Q: The target is a bromodomain-containing protein from Neocallimastigaceae: MIWNDIANHRYGPVFLNPVKVEDAPDYYDIIKKPMDLNSIKQRVKDGIITNTIEFHRDVMLMCTNSLMYNQEDSEVYPMALEMKEHADHEIKNLRMYENRRQQRNTTTSKQPSAGTVRRRISVNSTHEDK

The starting binder is a nanobody, numbered sequentially along its chain: QVQLVESGGGLVQAGGSLRLACIASGRTSSIKSMAWFRQAPGKEREFVAAIAFITERTYYGESVKGRFTISRDNAKNTVYLQMNRLKPEDTAVYFCAALLNLYANAREPEQYDFWGQGTQVTVSS

Predicted complex (target, then binder):
């Protein structure tokens, strides 16, 4: 379960919730599309994120927001960089697995169902894991 | 609250070494980074070194890079500054500081939440 793989990274807790205004008073003046792991989880549950491409976009948005806001010599910048590399690696591996399964089934196209994508990127409310 | 106590300052000849220690007490679980700053008479407070607690990364001011090493002993809530190849220009009061805000710039003294009282380092020529 890809969401849990990302959230269980050692820096996952830093990105779990929205940035607090008291920690970064100018954050929402600079960052116009805020994104965090719990918001991504909710967007999957709500059917706003329906496939691996959309999931990847929102995870990269989360990471790049942090790289844009924070200076390179800050503590959060290297965390965001490592998270971005980790998440990109995990999602690309998922896409490669999905492509191999598609090729083994002898079809050149696959219509991702919301259920299939949700198992791969969703957080299981009771079953997880992920 | 957090209290910071520095030790290890003193008089040393140029080329010598000193090791500063900063012991943190109180609500130390909230600390995200600790740093050393220094201030010579008539000068602005200068960033010396910082250690991030989550990433364990270390950062150095340009004037001390390669000569000073910051380190941490988690068991003792202590941060050290090993100062080698000391120069008369290193003469200053050295302050330990603690940072609670993960988004703050660790090089900016005004962003630090707690400060020690300082320890004098004097390097004679």
């Amino acid at each position: 379960m890809i969401w849990n793989d990302i959230a269980n990274h050692r820096y996952g807790p830093v990105f779990l919730n929205p940035v607090k205004v008291e920690d970064a008073p100018d954050y929402y003046d600079i960052i116009k599309k805020p994104m965090d792991l719990n918001s991504i989880k909710q967007r999957v549950k709500d059917g706003i994120i329906t496939n691996t491409i959309e999931f990847h976009r929102d995870v990269m948005l989360m990471c790049t927001n942090s790289l844009m806001y924070n200076q390179e010599d800050s503590e959060v910048y290297p965390m965001a960089l490592e998270m971005k590399e980790h998440a990109d690696h995990e999602i690309k591996n998922l896409r490669m697995y999905e492509n191999r399964r598609q090729q083994r089934n002898t079809t050149t196209s696959k219509q991702p169902s919301a259920g299939t994508v949700r198992r791969r990127i969703s957080v299981n409310s009771t079953h997880e894991d992920k | 609250q957090v209290q910071l106590v520095e030790s290890g300052g003193g008089l040393v000849q140029a080329g010598g070494s000193l090791r500063l220690a900063c012991i943190a007490s109180g609500r130390t679980s909230s600390i995200k980074s600790m740093a050393w700053f220094r201030q010579a008479p008539g000068k602005e407070r200068e960033f010396v070194a910082a250690i991030a607690f989550i990433t364990e990364r270390t950062y150095y001011g340009e004037s001390v890079k390669g000569r000073f090493t910051i380190s941490r002993d988690n068991a003792k809530n202590t941060v050290y500054l090993q100062m080698n190849r000391l120069k008369p220009e290193d003469t200053a009061v050295y302050f330990c500081a603690a940072l609670l805000n993960l988004y703050a710039n660790a090089r900016e003294p005004e962003q630090y939440d707690f400060w020690g009282q300082g320890t004098q380092v004097t390097v004679s020529s």

All structures and binding changes here are computed predictions, not laboratory measurements.

What is your verdict on the binder substitutions T55A+N105S+A106L: a help, a hindrance, or neither?

A: A large predicted help, so this variant becomes the baseline. In CDR2, T55 rests against target Y11 and M79, whereas A55 lies against E75 and M79 and makes backbone hydrogen bonds to Y11 and E75. In CDR3, S105 hydrogen-bonds to target D73, which N105 only grazes. L106 pairs its backbone with that of D73 and touches target S74, where A106 has no steady contact. Binder E56 also gains a salt bridge to target R10, and binder L102 pairs backbones with target E75 and V76. Both loops seem to fit more closely, though this variant alone cannot apportion the credit.

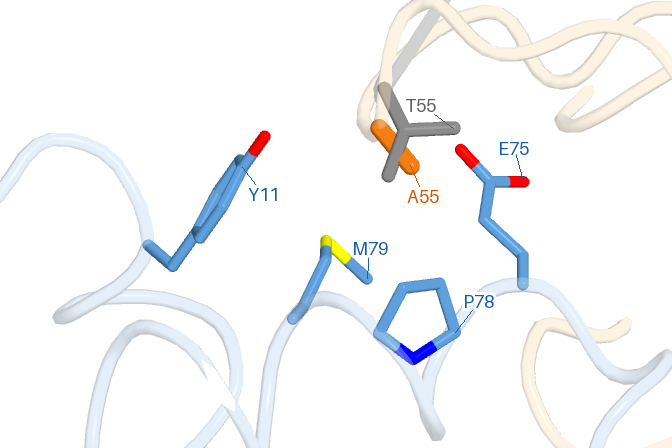
T55A beside target Y11, E75, P78 and M79, with the old side chain gray, the new one orange and target residues blue. Dashes in these pictures mark polar contacts in a single prediction; only those that persist from model to model count as bonds in the text.

Q: Classify the effect of R107Y on binding as increased, decreased, or unchanged.

A: Greatly decreased, by prediction. Both side chains lie against target D73, but binder F53 and L102 lose backbone hydrogen bonds to target E75. Arginine's positive charge may suit this acidic patch better than a neutral ring does.

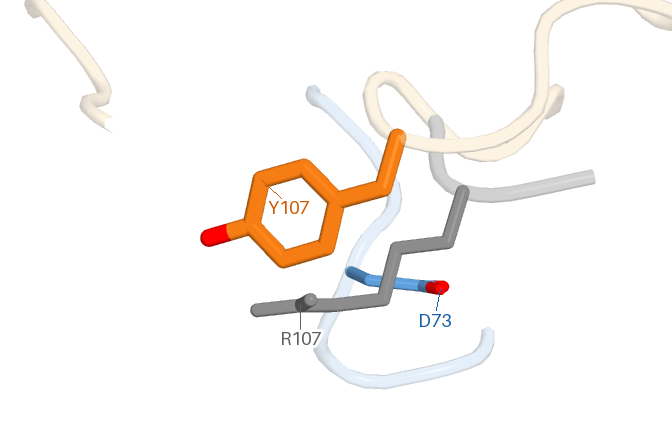
R107Y beside target D73.

Q: Predict the consequence of Y103N+L106H for target engagement.

A: Much weaker engagement is expected. Binder Y103 nestles against target V19, D23 and V76, while N103 trades these for a hydrogen bond to target N70. H106 keeps the backbone pairing with target D73, but CDR2 loses links to target R10, Y11 and E75. Removing the ring may be costly, though neither substitution is isolated.

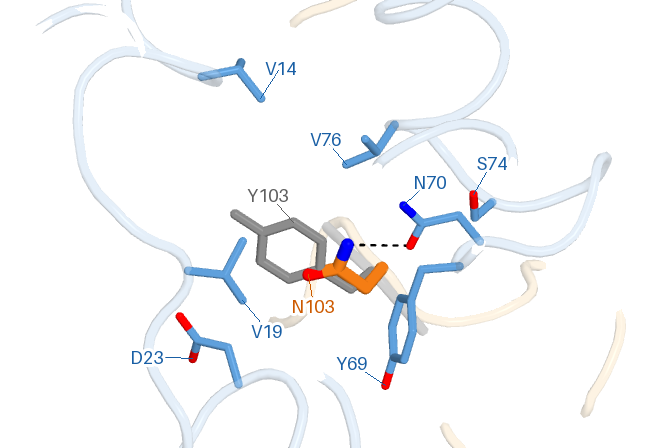
Y103N among target residues including V19, D23, N70 and V76.

Q: Is I54L+S105N a help, a hindrance, or neither?

A: A predicted hindrance. L54 keeps isoleucine's contact with target M79 but not with Y11. N105 hydrogen-bonds to target Q71 instead of D73, and binder L102 loses its backbone pairing with target E75 and V76. Either substitution could contribute.

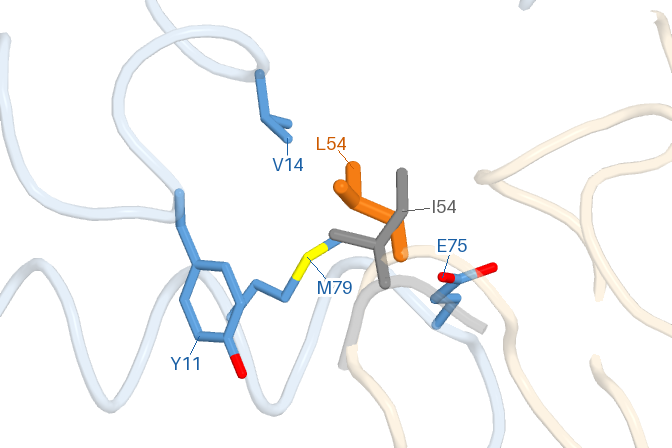
I54L near target Y11, V14, E75 and M79.

Q: Is binding increased, decreased, or unchanged with R57K+A104Y?

A: Decreased, as modelled. K57 preserves the salt bridge to target E82 but gives up arginine's contact with target P78, suggesting that charge is only part of this position's role. Y104, like the alanine, merely skims the target, so its bulk adds no firm contact.

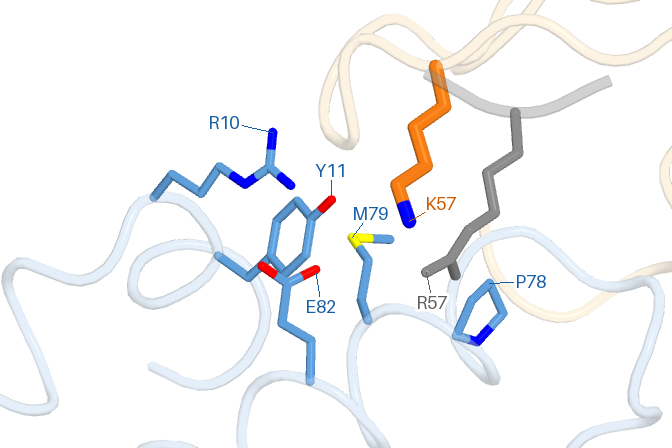
R57K near target residues including P78 and E82.

Q: What does S33R do to target engagement?

A: It is predicted to weaken it greatly. S33, in CDR1, only brushes target E75, and the arginine variant cannot be placed reliably on the target. There may be too little room for a long side chain, but there are no contacts to confirm that.

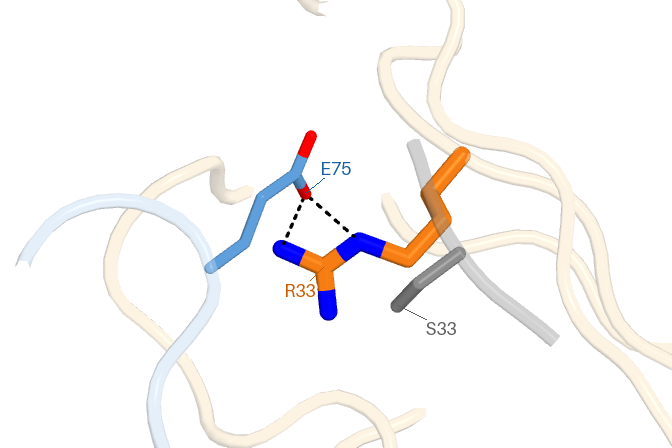
S33R beside target E75.

Q: What is your verdict on S105N by itself?

A: A hindrance to predicted binding. Serine's hydrogen bond to target D73 disappears, and asparagine hardly meets target Q71 or D73. Because this reverses just one substitution from the first variant, it suggests that S105 supplies part of that gain, perhaps by placing a small hydroxyl within reach of the aspartate.

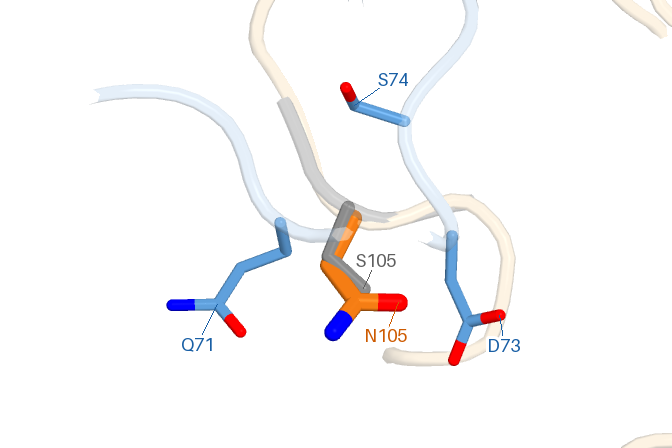
S105N near target Q71, D73 and S74.

Q: How would you classify the effect of K32N on binding?

A: Predicted binding is increased, and N32 joins the baseline. Either residue at this CDR1 position only grazes target E75. Elsewhere, binder I54 gains contact with E75, and binder Y59 with target D73. The effect may be indirect, as the position's own contacts do not explain it.

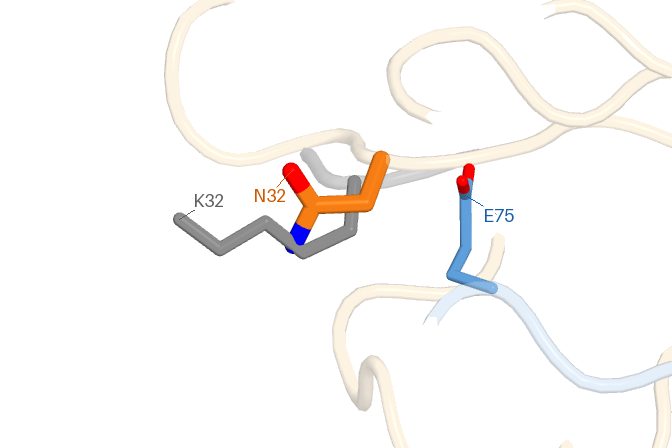
K32N beside target E75.

Q: Predict the consequence of Y59Q+L102I for engagement.

A: Stronger engagement is expected, and both substitutions carry forward. Y59 simply leans on target D73, while Q59 also hydrogen-bonds to its backbone. I102 retains leucine's backbone pairing with target E75 and V76. Binder R107 loses a salt bridge to D73. Glutamine's new bond is a plausible source of the gain, but its effect cannot be separated from isoleucine's.

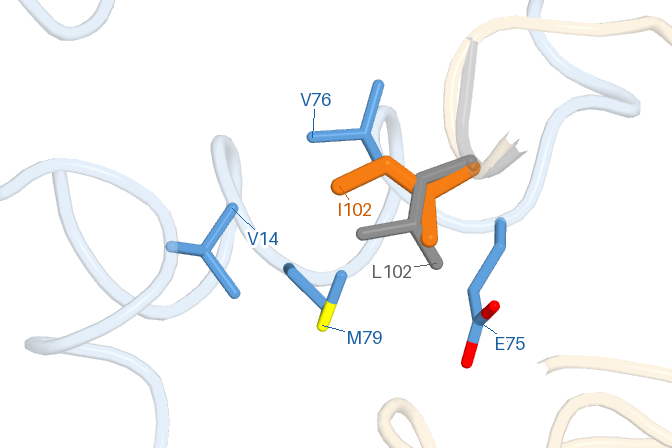
L102I near target V14, E75, V76 and M79.

Q: Does I102N help, hinder, or do neither?

A: It hinders predicted binding severely. The backbone pairing with target E75 and V76 survives, but binder E56 loses its salt bridge to target R10, and binder R57 comes close to that like-charged arginine. Since leucine and isoleucine are both accommodated, this position probably needs a hydrophobic side chain, which is cheaper to shield from water than an amide.

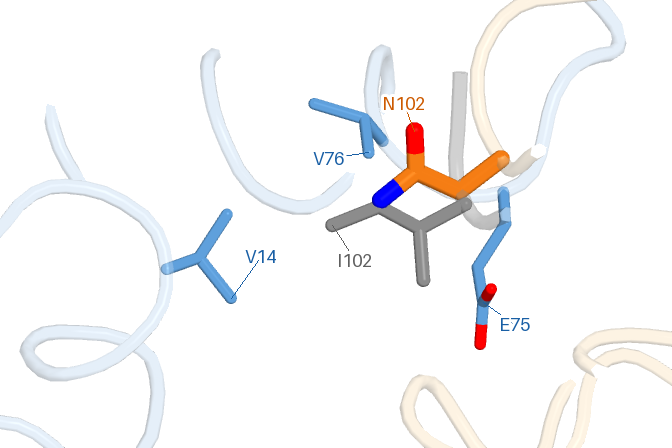
I102N near target V14, E75 and V76.

Q: Classify the effect of L106N on binding.

A: Sharply decreased, by prediction. N106 still pairs backbones with target D73, but lies against that residue instead of S74. Binder R57 leaves its salt bridge with target E82 for the backbone of target E72 and S74. Leucine's nonpolar bulk may help keep both loops seated.

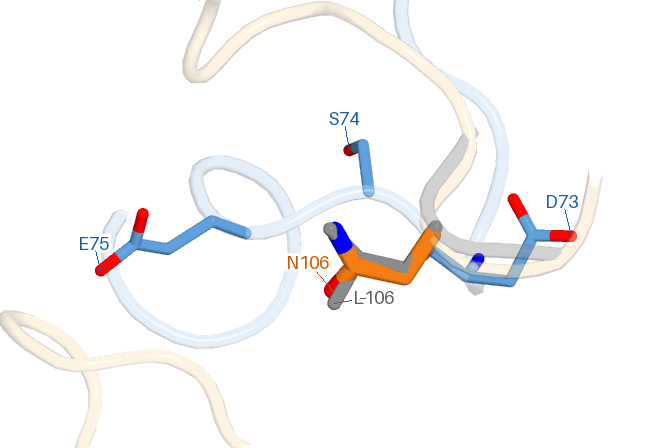
L106N near target D73, S74 and E75.

Q: What consequence do you expect from I54R+A55T+S105R?

A: Weaker predicted engagement. R54 keeps isoleucine's contacts with target E75 and M79, while T55 lacks alanine's backbone hydrogen bond to target Y11. R105 replaces serine's hydrogen bond to target D73 with a salt bridge, but binder E56 and R57 lose their bridges to target R10 and E82. The new charge pair apparently does not offset the combined losses.

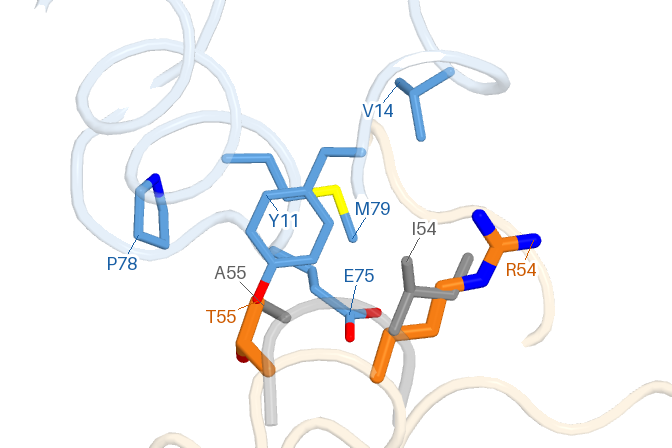
I54R+A55T near target Y11, V14, E75, P78 and M79.

Q: What is your verdict on S33T+I54H+Y103K?

A: A large predicted hindrance. In the baseline, S33 skims target E75, I54 lies against target E75 and M79, and Y103 covers target V19, D23 and V76. The variant has no dependable bound arrangement, so contacts cannot explain the result. Putting more polar groups against methionine and valines is one possible cause.

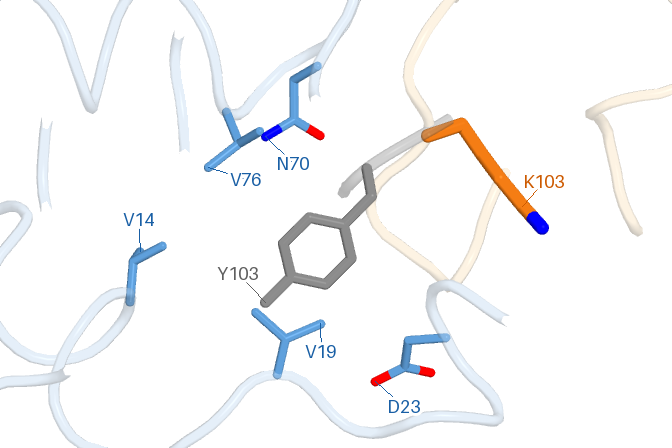
Y103K laid onto the earlier design's pose, near target V14, V19, D23, N70 and V76.

Q: Does L106I+R107S leave binding increased, decreased, or unchanged?

A: Decreased, as computed. I106 keeps the backbone pairing with target D73 but shifts its packing from target S74 to D73. S107 hydrogen-bonds to that aspartate, where arginine rests against it, and binder Q59 loses its bond to the D73 backbone. The altered branching, the missing charge, or both may be responsible.

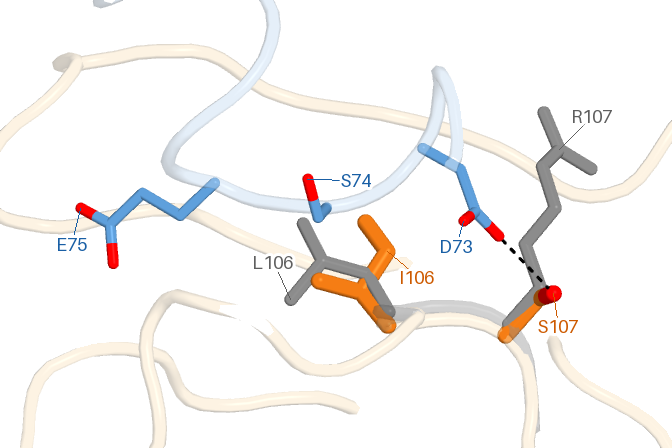
L106I+R107S near target D73, S74 and E75.

Q: Predict how S105Y affects engagement.

A: Far weaker engagement is expected. Serine hydrogen-bonds to target D73, whereas the tyrosine variant settles into no trustworthy placement. Both carry a hydroxyl, so size is the likely problem, consistent with the setbacks in variants that swap this serine for asparagine or arginine.

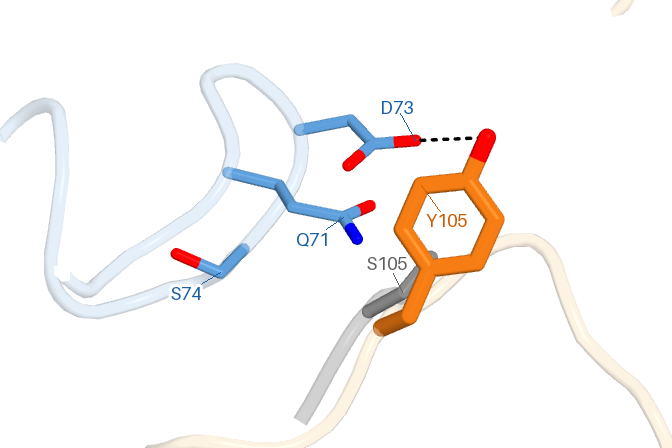
S105Y near target Q71, D73 and S74.

Q: Is A52G+R57Y a help, a hindrance, or neither?

A: A predicted hindrance. Without alanine's methyl group, G52 scarcely reaches target E75. Y57 stays against target P78, but its link to target E82 changes from a salt bridge to a hydrogen bond. Binder A55 also loses its backbone bonds to target Y11 and E75. A looser loop and the lost charge could each matter.

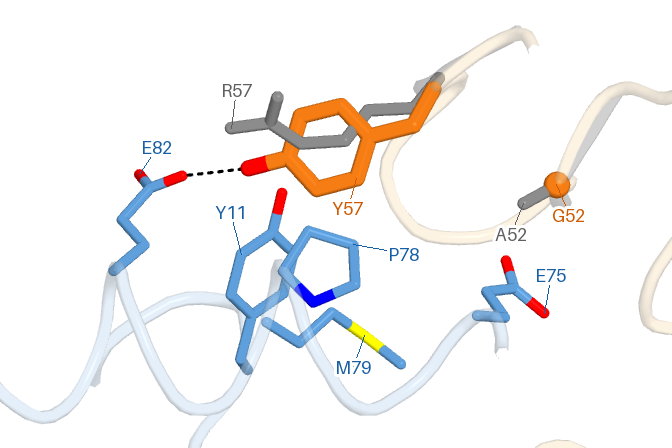
A52G+R57Y near target Y11, E75, P78, M79 and E82.

Q: Classify the effect of Y103H on binding.

A: Essentially unchanged in the prediction, so the baseline keeps tyrosine. H103 holds on to target V19 and exchanges contacts with target D23 and V76 for packing and a hydrogen bond at target N70. Asparagine also reaches N70, in a much poorer variant, which hints that a ring against V19 matters, although that variant carries L106H too.

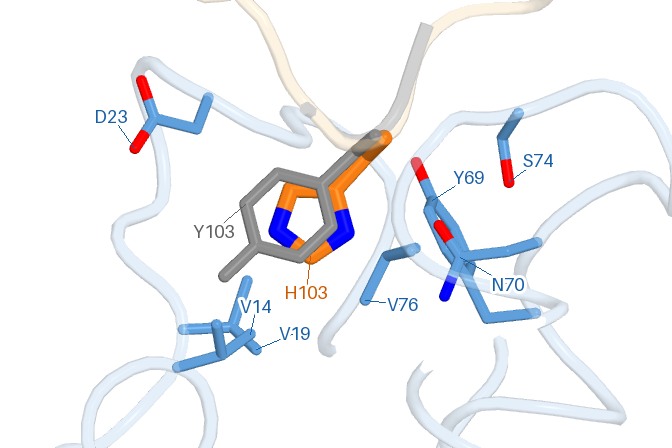
Y103H among target residues including V19, D23, N70 and V76.

Q: Which design comes out best overall?

A: The one carrying K32N+T55A+Y59Q+L102I+N105S+A106L. Its interface is modelled with confidence, and its predicted binding is far better than the starting nanobody's: QVQLVESGGGLVQAGGSLRLACIASGRTSSINSMAWFRQAPGKEREFVAAIAFIAERTQYGESVKGRFTISRDNAKNTVYLQMNRLKPEDTAVYFCAALLNIYASLREPEQYDFWGQGTQVTVSS

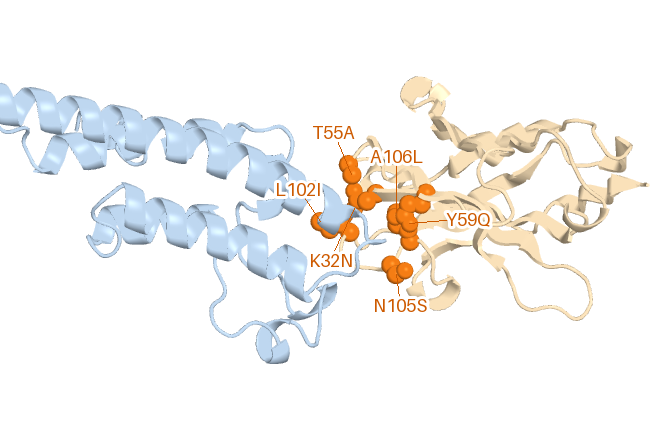
The whole final complex, with the target pale blue, the binder pale orange and side chains that differ from the start as orange spheres.

Q: What does this target want from a binder?

A: The predictions favor CDR2 and CDR3 fitting closely around the target stretch from D73 to V76, held largely by backbone hydrogen bonds from binder positions 53 to 55, 102 and 106.

In CDR3, they favor a hydrophobic side chain at 102, a tyrosine or histidine ring at 103 against target V19, and leucine at 106 against target S74. Beside target D73, they favor a small serine at 105 and arginine at 107.

In CDR2, where the evidence comes from combined substitutions, they favor alanines at 52 and 55, isoleucine at 54 against target M79, and glutamine at 59 reaching the D73 backbone. Binder E56 and R57 supply complementary charges for target R10 and E82. In CDR1, asparagine is preferred to lysine at 32, for unclear reasons.

The predictions argue against bulk at binder positions 33 and 105, polar replacements at 102 and 106, and removing the positive charge at 107. A new hydrogen bond or salt bridge should be weighed against whatever the two loops lose elsewhere.